# Designing a minibinder for Cas2

The target was the CRISPR-associated endoribonuclease Cas2 from Methanomicrobiales.

Target sequence: MYVIIVYDINVDRVSKVCNFLRRYLTRVQNSVFEGEITDKQYAEIEYGLKHIIKKDEDSIRWYSFRMQDQVKVSSLGVEKADLCNII

Starting minibinder, 87 residues: MKFLLELVEEAKKLKAKQARGLAHAIIRLARREAKEYPELRRRLRKLEKKLERVPPGDAAGVKEVRRELLEIVREIDREKRARARRS

This is the structural model for those sequences.
Amino acid sequence: MYVIIVYDINVDRVSKVCNFLRRYLTRVQNSVFEGEITDKQYAEIEYGLKHIIKKDEDSIRWYSFRMQDQVKVSSLGVEKADLCNII
Amino acid sequence: MKFLLELVEEAKKLKAKQARGLAHAIIRLARREAKEYPELRRRLRKLEKKLERVPPGDAAGVKEVRRELLEIVREIDREKRARARRS
């Protein structure tokens, strides 16, 4: 499956997140990682991110899909009030 | 092609900085899907250069790029559907 991860992580933890994600994915922009992974690697990434981030400070969202399938959206951390302002 | 349309829709839900990052990923994937459509690939390259000039926190600039990206992705989808009907 292909995954795109976008994040906004506190400076205290951003290096740890980046070093962890580099084991699986490529950083293509500031705060963006992407690449092809297996289901096992997906579970490893989710587990590792849960142990690194602080849910009340950090924000991470990712999109996983096969090119012919629907996009699955997942997130850790705070959801912003910006969703209320989209209307 | 549905995955690109879904990703553009998901970019609407992000703050400008993360939306800018996701937009770069969408453009990269759209250029791959437009492999057989040189004019659409050229439009995507121009859009990528435009996005590079948008400051990370410029929500209006990112929104403009996202709208233009949606139009290009829709055009790619229409061209692919038209070819499928002829076969």

All structures and effects on binding described here were computed, and none was measured in a laboratory.

## The first two helices and their connecting loop

K12Q+K13M scored about level with the reference, meaning the best design so far, here the starting one. These lysines in binder helix 1 had only grazed the target, at I86 and R61 respectively, and neither replacement made a steady contact. Both positions appeared peripheral, and the starting design was kept.

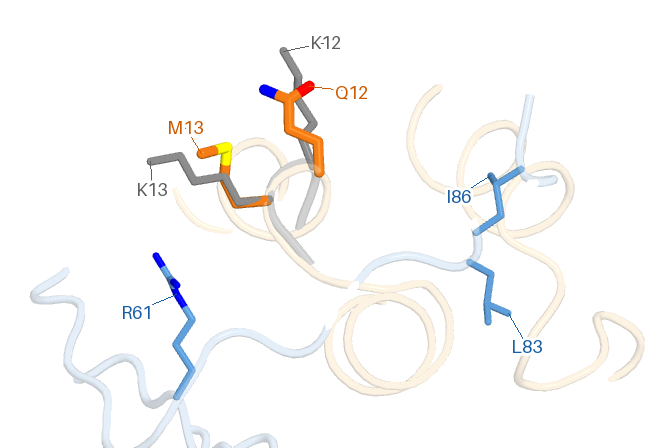
Close-up of K12Q and K13M near target R61, L83 and I86, with old side chains in gray, new ones in orange and target residues in blue. Dashes in these pictures mark polar contacts in a single prediction; the text goes by what most predictions agree on, which may be fewer bonds.

E6R+E10H+R20K+R32E was predicted to impair binding severely. Binder E6 had rested against target Q70 and V71, hydrogen bonding to the V71 backbone, while binder E10 lay against target Y63 and V73. The mutant could not be placed reliably. Since binder R20 and R32 had little or no contact, the glutamate substitutions were the likelier cause.

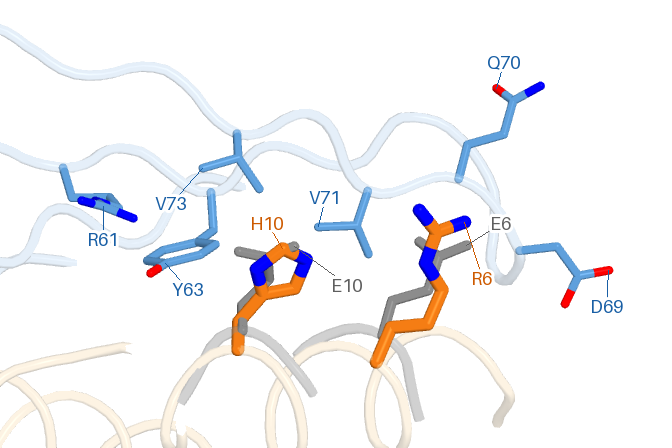
E6R and E10H with target R61, Y63, Q70, V71 and V73.

The calculation strongly disfavored K13H+L14I+Q18N+R28Y and gave no trustworthy complex. In the reference, binder L14 met target R61, binder Q18 met target V6 and Y7, and binder R28 formed a salt bridge with target E34. Tyrosine cannot supply that charge and asparagine has less reach than glutamine, but their separate effects were unknown.

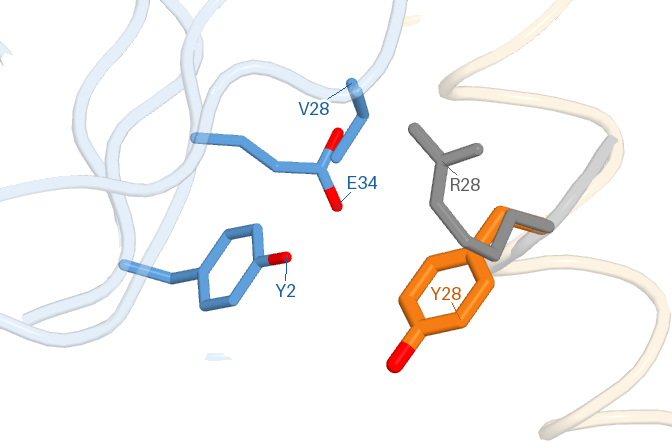
R28Y, laid onto the reference pose, with target Y2, V28 and E34.

L14Y+L29N scored below the reference. In the binder loop, Y14 left target R61 for V6 and Y63, hydrogen bonding to the latter. In helix 2, N29 traded the leucine's contact with target Y2 for a hydrogen bond to E34. Binder F3, E6 and L7 also lost contacts, so the new polar interactions may not have repaid the lost packing.

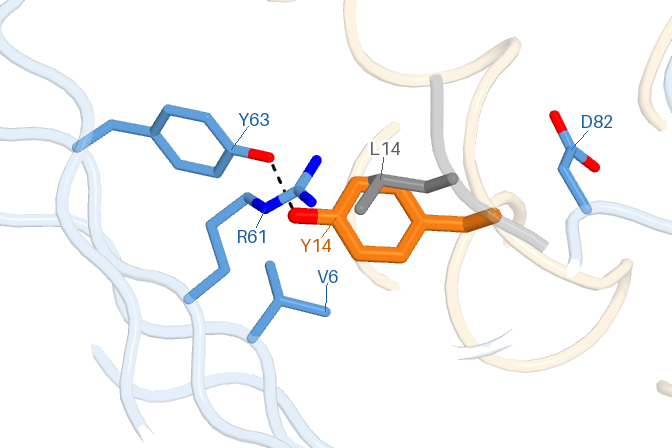
L14Y with target V6, R61, Y63 and D82.

L7F+E10Y was expected to reduce affinity sharply. Binder L7 had sat among target I4, Y63, F65 and V71, with binder E10 one turn along the helix, also against Y63. Two aromatic rings may have crowded this surface, although the modelled complex was too uncertain to show it.

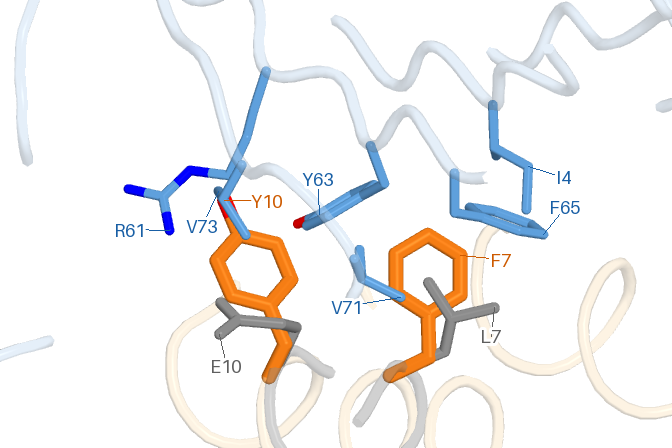
L7F and E10Y, laid onto the reference pose, with target I4, Y63, F65, V71 and V73.

K15D+Q18W+R28M+R32M fell far below the reference in the calculation, with no dependable placement on the target. Aspartate removed the positive charge of binder K15 near target K80, but put a negative one near target D82. The mutant also brought a bulky ring toward target V6 and Y7 and removed the charge that paired with target E34. Any of these could have contributed.

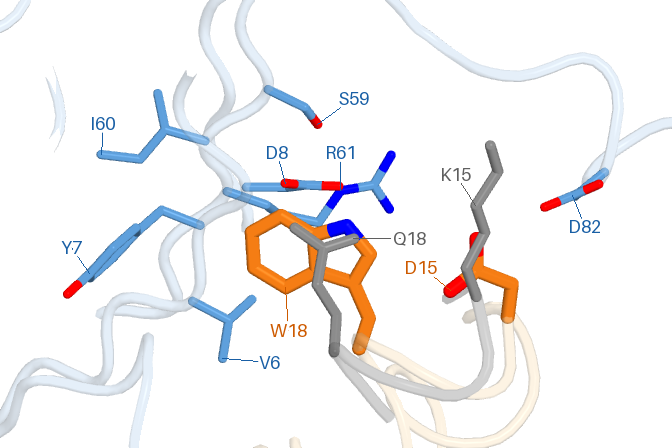
K15D and Q18W, laid onto the reference pose, with target V6, Y7, D8, R61 and D82.

## Packing against the target's strands

E6M+L14A was predicted to impair binding. Binder M6 still lay against target Q70 and V71, but its side chain could not make the glutamate's hydrogen bond to the V71 backbone. Binder A14 only brushed target R61, Y63 and C84. Both substitutions gave something up, and either could explain the decline.

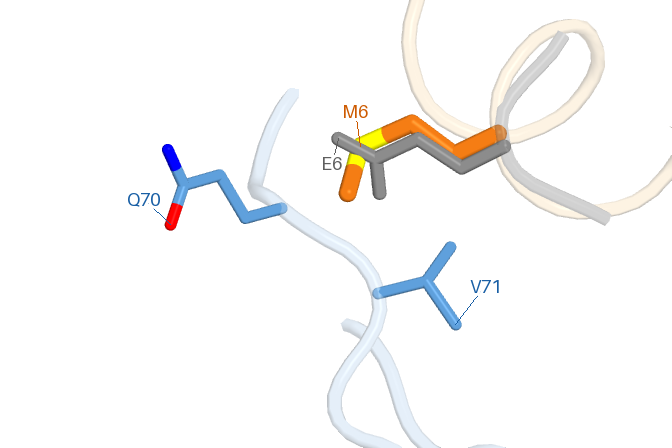
E6M with target Q70 and V71.

L14I+G21M was disfavored by the calculation. Binder I14 kept the contact with target R61. In helix 2, where glycine had scarcely reached target V32, binder M21 touched V6, S31 and V32 and made a backbone hydrogen bond to Q29. The contacts did not explain the result, and this larger interface brought no predicted benefit.

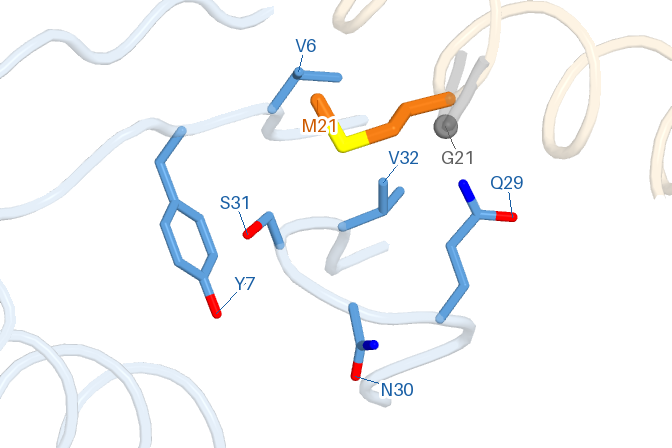
G21M with target V6, Q29, S31 and V32.

A large loss of affinity was expected for E10T+L22H, whose position on the target could not be resolved. Binder L22 had covered target I4 and Y63, a largely nonpolar surface that plausibly suits leucine better than histidine. The shorter threonine at binder position 10 may also have withdrawn from target Y63 and V73.

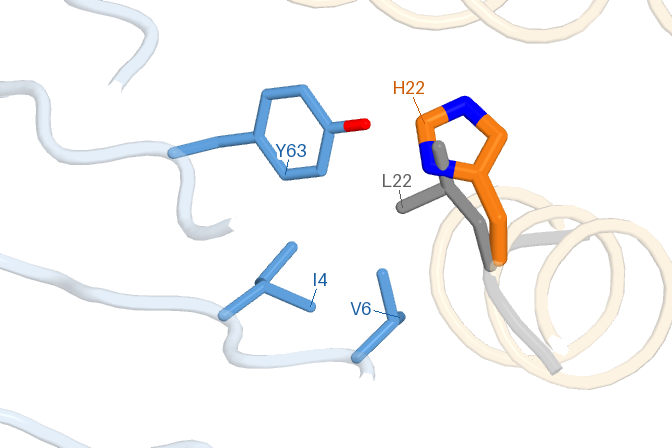
L22H, laid onto the reference pose, with target I4, V6 and Y63.

L7M+L14W left predicted binding essentially unchanged and was not retained. Binder W14 kept target R61, reached V6 and Y7, and hydrogen bonded to Y63. Binder M7 held target Y63 and V71 but let go of I4 and F65, while contacts at the start of helix 1 rearranged. Gains in the loop may have offset losses in the helix.

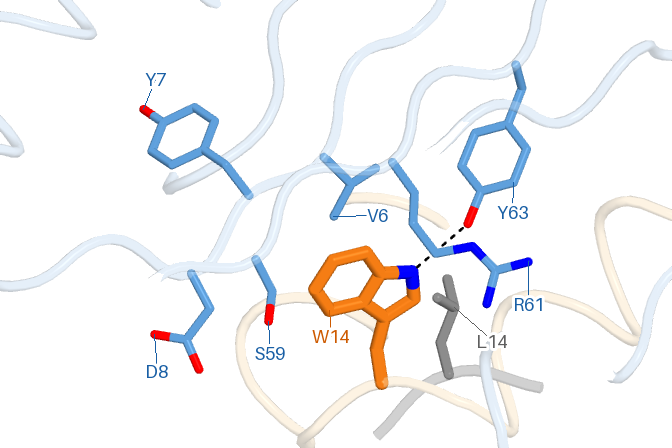
L14W with target V6, Y7, R61 and Y63.

F3L+L14Y+L22F+R28E scored far below the reference and yielded no credible binding geometry. Binder F3 lost the ring that had lain against target F65 and M67, and positions 14 and 22 grew bulkier. Binder position 28 also became negative where it had paired with target E34. Repulsion there was plausible, but was not tested alone.

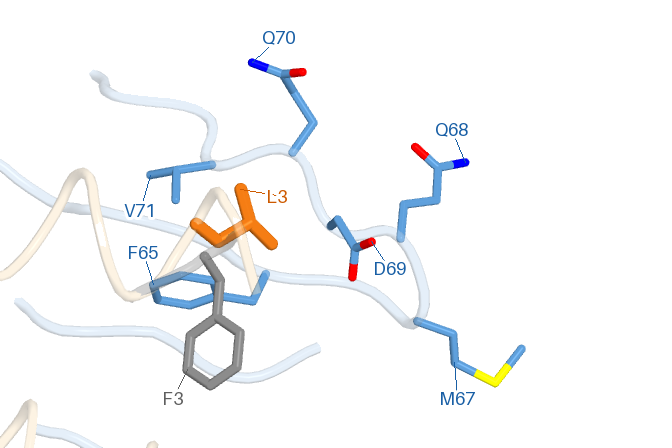
F3L with target F65, M67 and V71.

K15T+Q18M was predicted to improve binding and became the reference. In the binder loop, T15 stayed against target K80 without the lysine's like charge. Binder M18 kept the glutamine's contacts with target V6 and Y7 and extended to D8, S59 and I60, while binder K17 also came against D8. Relieved repulsion and broader packing by the flexible methionine were both reasonable explanations, and the pair shared the credit.

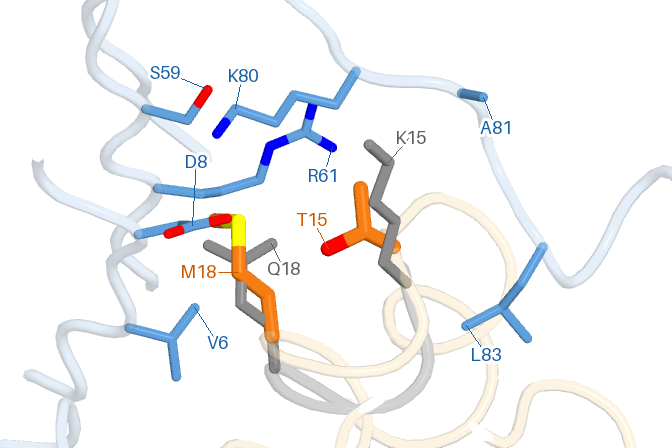
K15T and Q18M with target V6, D8, S59, R61 and K80.

## The interface core and the flank at helix 4

L22Y+A59R scored below this new reference. Binder L22 had touched only target Y63 in that model, whereas Y22 also reached I4 and V6. In helix 4, binder R59 met target I86. However, binder M18 lost target S59, suggesting that the added bulk disturbed the neighboring fit.

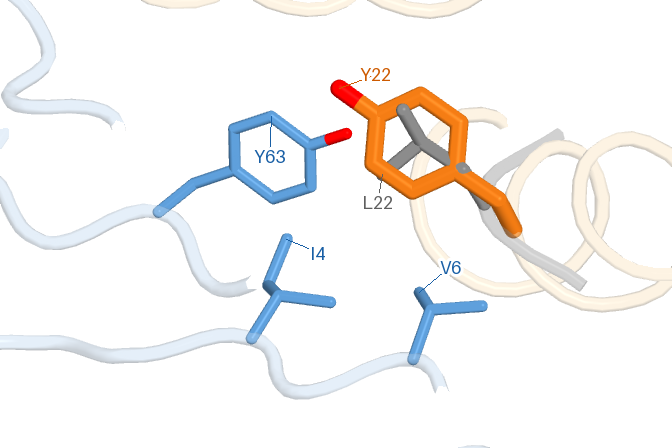
L22Y with target I4, V6 and Y63.

F3Y+R28K+R31K+K63R was expected to enhance affinity, and all four substitutions were carried forward. Binder Y3 kept a ring against target F65 and M67. Binder K28 preserved the salt bridge to target E34, though not the arginine's hydrogen bond to Y2, and binder K31 made no steady contact. In helix 4, R63 stayed against target I87 and binder R66 joined it. These conservative changes preserved the main chemistry, but the contacts did not single out a source of the gain.

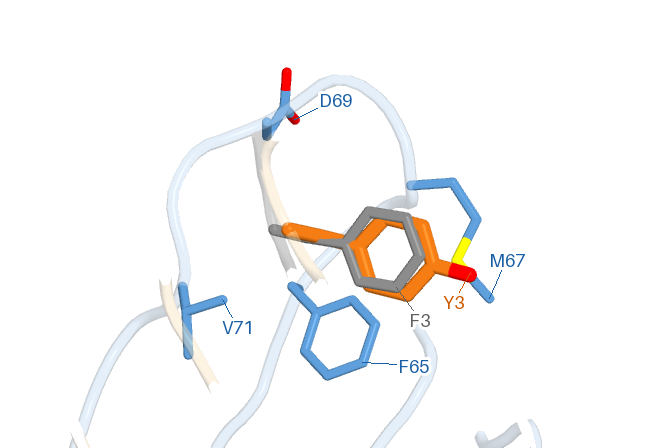
F3Y with target F65, M67, D69 and V71.

Y3F+E6I+A19E+A25G was strongly disfavored by the calculation. Binder I6 lost target Q70 and the hydrogen bond to V71, while the restored F3 moved from target M67 to Q68. Binder G25 only skimmed target I4, E19 made no steady contact, and binder L7 lost target I4 and V71. Phenylalanine had served in earlier references, so E6I and A25G were the stronger suspects, the latter also because glycine tends to destabilize helices.

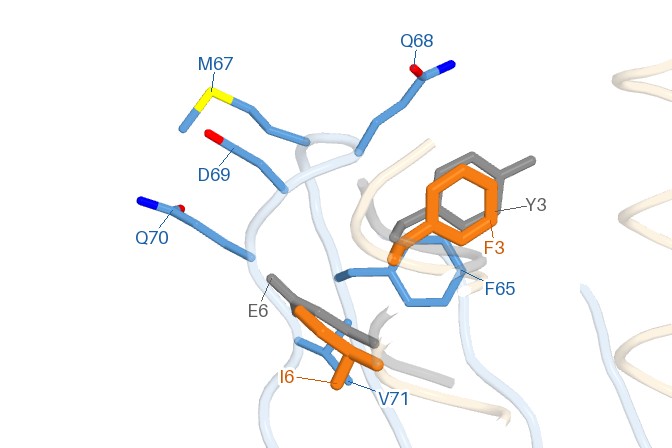
Y3F and E6I with target F65, M67, Q68, Q70 and V71.

## Helix 2 and its neighbors

L29T+V62T was predicted to impair binding. Binder T29 lost the leucine's contact with target Y2 and only approached E34, while binder position 62 had no steady target contact before or after. Binder L7 and L22 both came away from target I4. Together with the earlier mutant containing L29N, this suggested that position 29 needs a sizeable nonpolar side chain, though neither substitution was isolated.

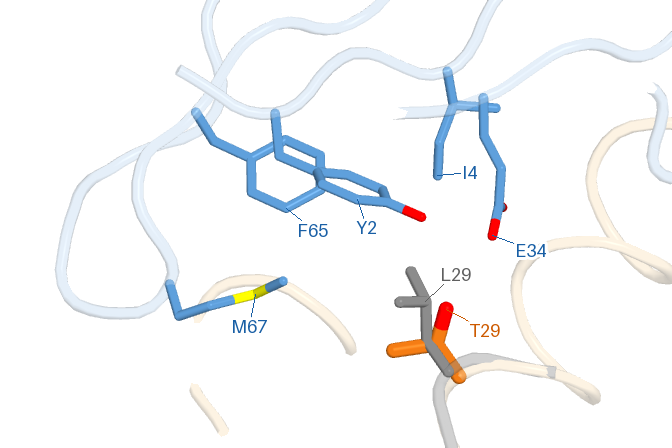
L29T with target Y2, I4, E34 and F65.

The calculation made little distinction between R32M+A59G and the reference, which was kept. Binder R32 had been at the fringe of target Y2, and binder A59 at the fringe of target C84 and N85. Neither replacement made a steady contact. Binder K12 and R66 lost target I87 while M18 gained target I60, so these edge contacts seemed dispensable or easily offset.

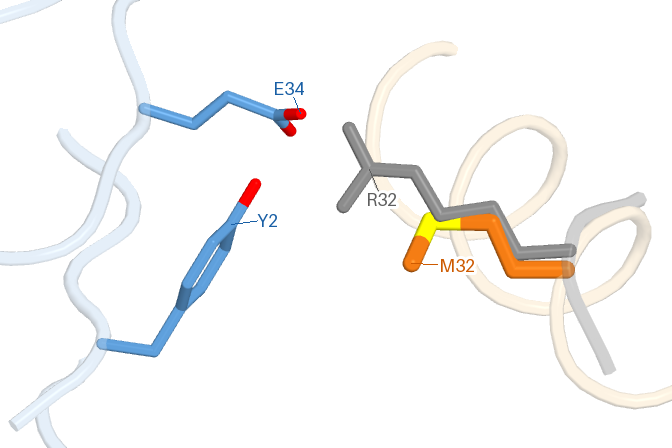
R32M with target Y2 and E34.

E10W+K17L was expected to reduce affinity. Binder W10 retained target Y63 and V73 and added a backbone hydrogen bond to Y63. Binder L17 still touched target D8 and reached S31, but could not form the lysine's salt bridge with D8. Binder H24 also lost its hydrogen bond to target Q29. These polar losses may have outweighed the additions.

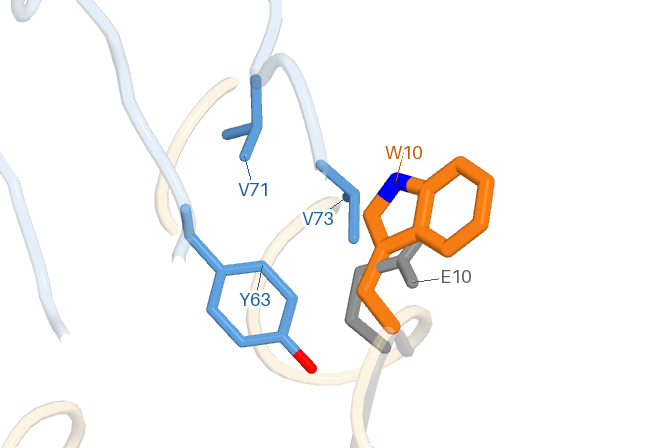
E10W with target Y63, V71 and V73.

L14V+A25F scored far below the reference. Binder V14 kept target R61 and made a backbone hydrogen bond with D82. Binder F25 spread across target Y2, I4, E34 and F65, where alanine had met only I4. The binder shifted, L7 and L22 lost target I4, and H24 lost its hydrogen bond to target Q29. The ring probably acted as a wedge, although the valine may have contributed.

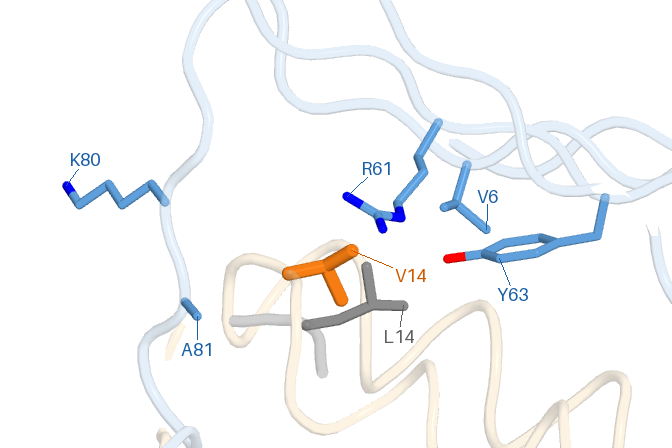
L14V with target V6, R61, Y63, K80 and A81.

## What Cas2 wants from a binder

The best design carried F3Y+K15T+Q18M+R28K+R31K+K63R. It scored far above the starting design, and its interface was predicted with confidence.

Final sequence: MKYLLELVEEAKKLTAKMARGLAHAIIKLAKREAKEYPELRRRLRKLEKKLERVPPGDAAGVREVRRELLEIVREIDREKRARARRS

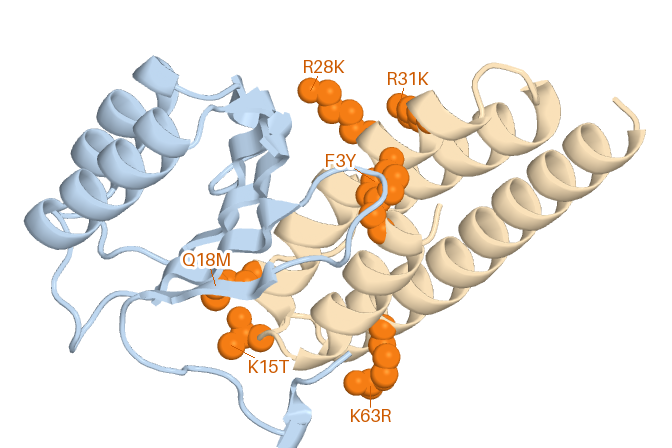
The final complex, with the target in pale blue, the binder in pale orange and side chains that differ from the start as orange spheres.

Every mutant combined substitutions, so preferences at single positions remain inferences. The predictions favored a closely fitted, largely nonpolar core over target I4, Y63, F65 and V71. On the binder, that meant an aromatic ring at position 3, leucines at 7 and 22, and alanine at 25, with leucine at 29 covering target Y2. Methionine at binder position 18 extended the packing over target V6, Y7 and S59. Leucine at 14 lay against target R61, and tryptophan was tolerated there alongside L7M.

Around this core, the predictions favored matched polar partners: binder E6 for the backbone of target V71, binder K17 for target D8, binder H24 for target Q29, and a positive side chain at binder position 28 for target E34. They also favored keeping binder E10 against target Y63 and V73, and placing a small neutral residue at binder position 15 beside target K80. Binder R63 and R66 met target I87 at the edge, while positions 12, 13, 32 and 59 accepted some changes with little predicted effect.

The calculations argued against large rings at binder positions 7, 10, 22 and 25, glycine at 25, small polar residues at 29, and giving up the E6 hydrogen bond or either salt bridge. Several disfavored mutants gained contacts, so an added contact was most promising when the surrounding packing and charge pairs stayed in place.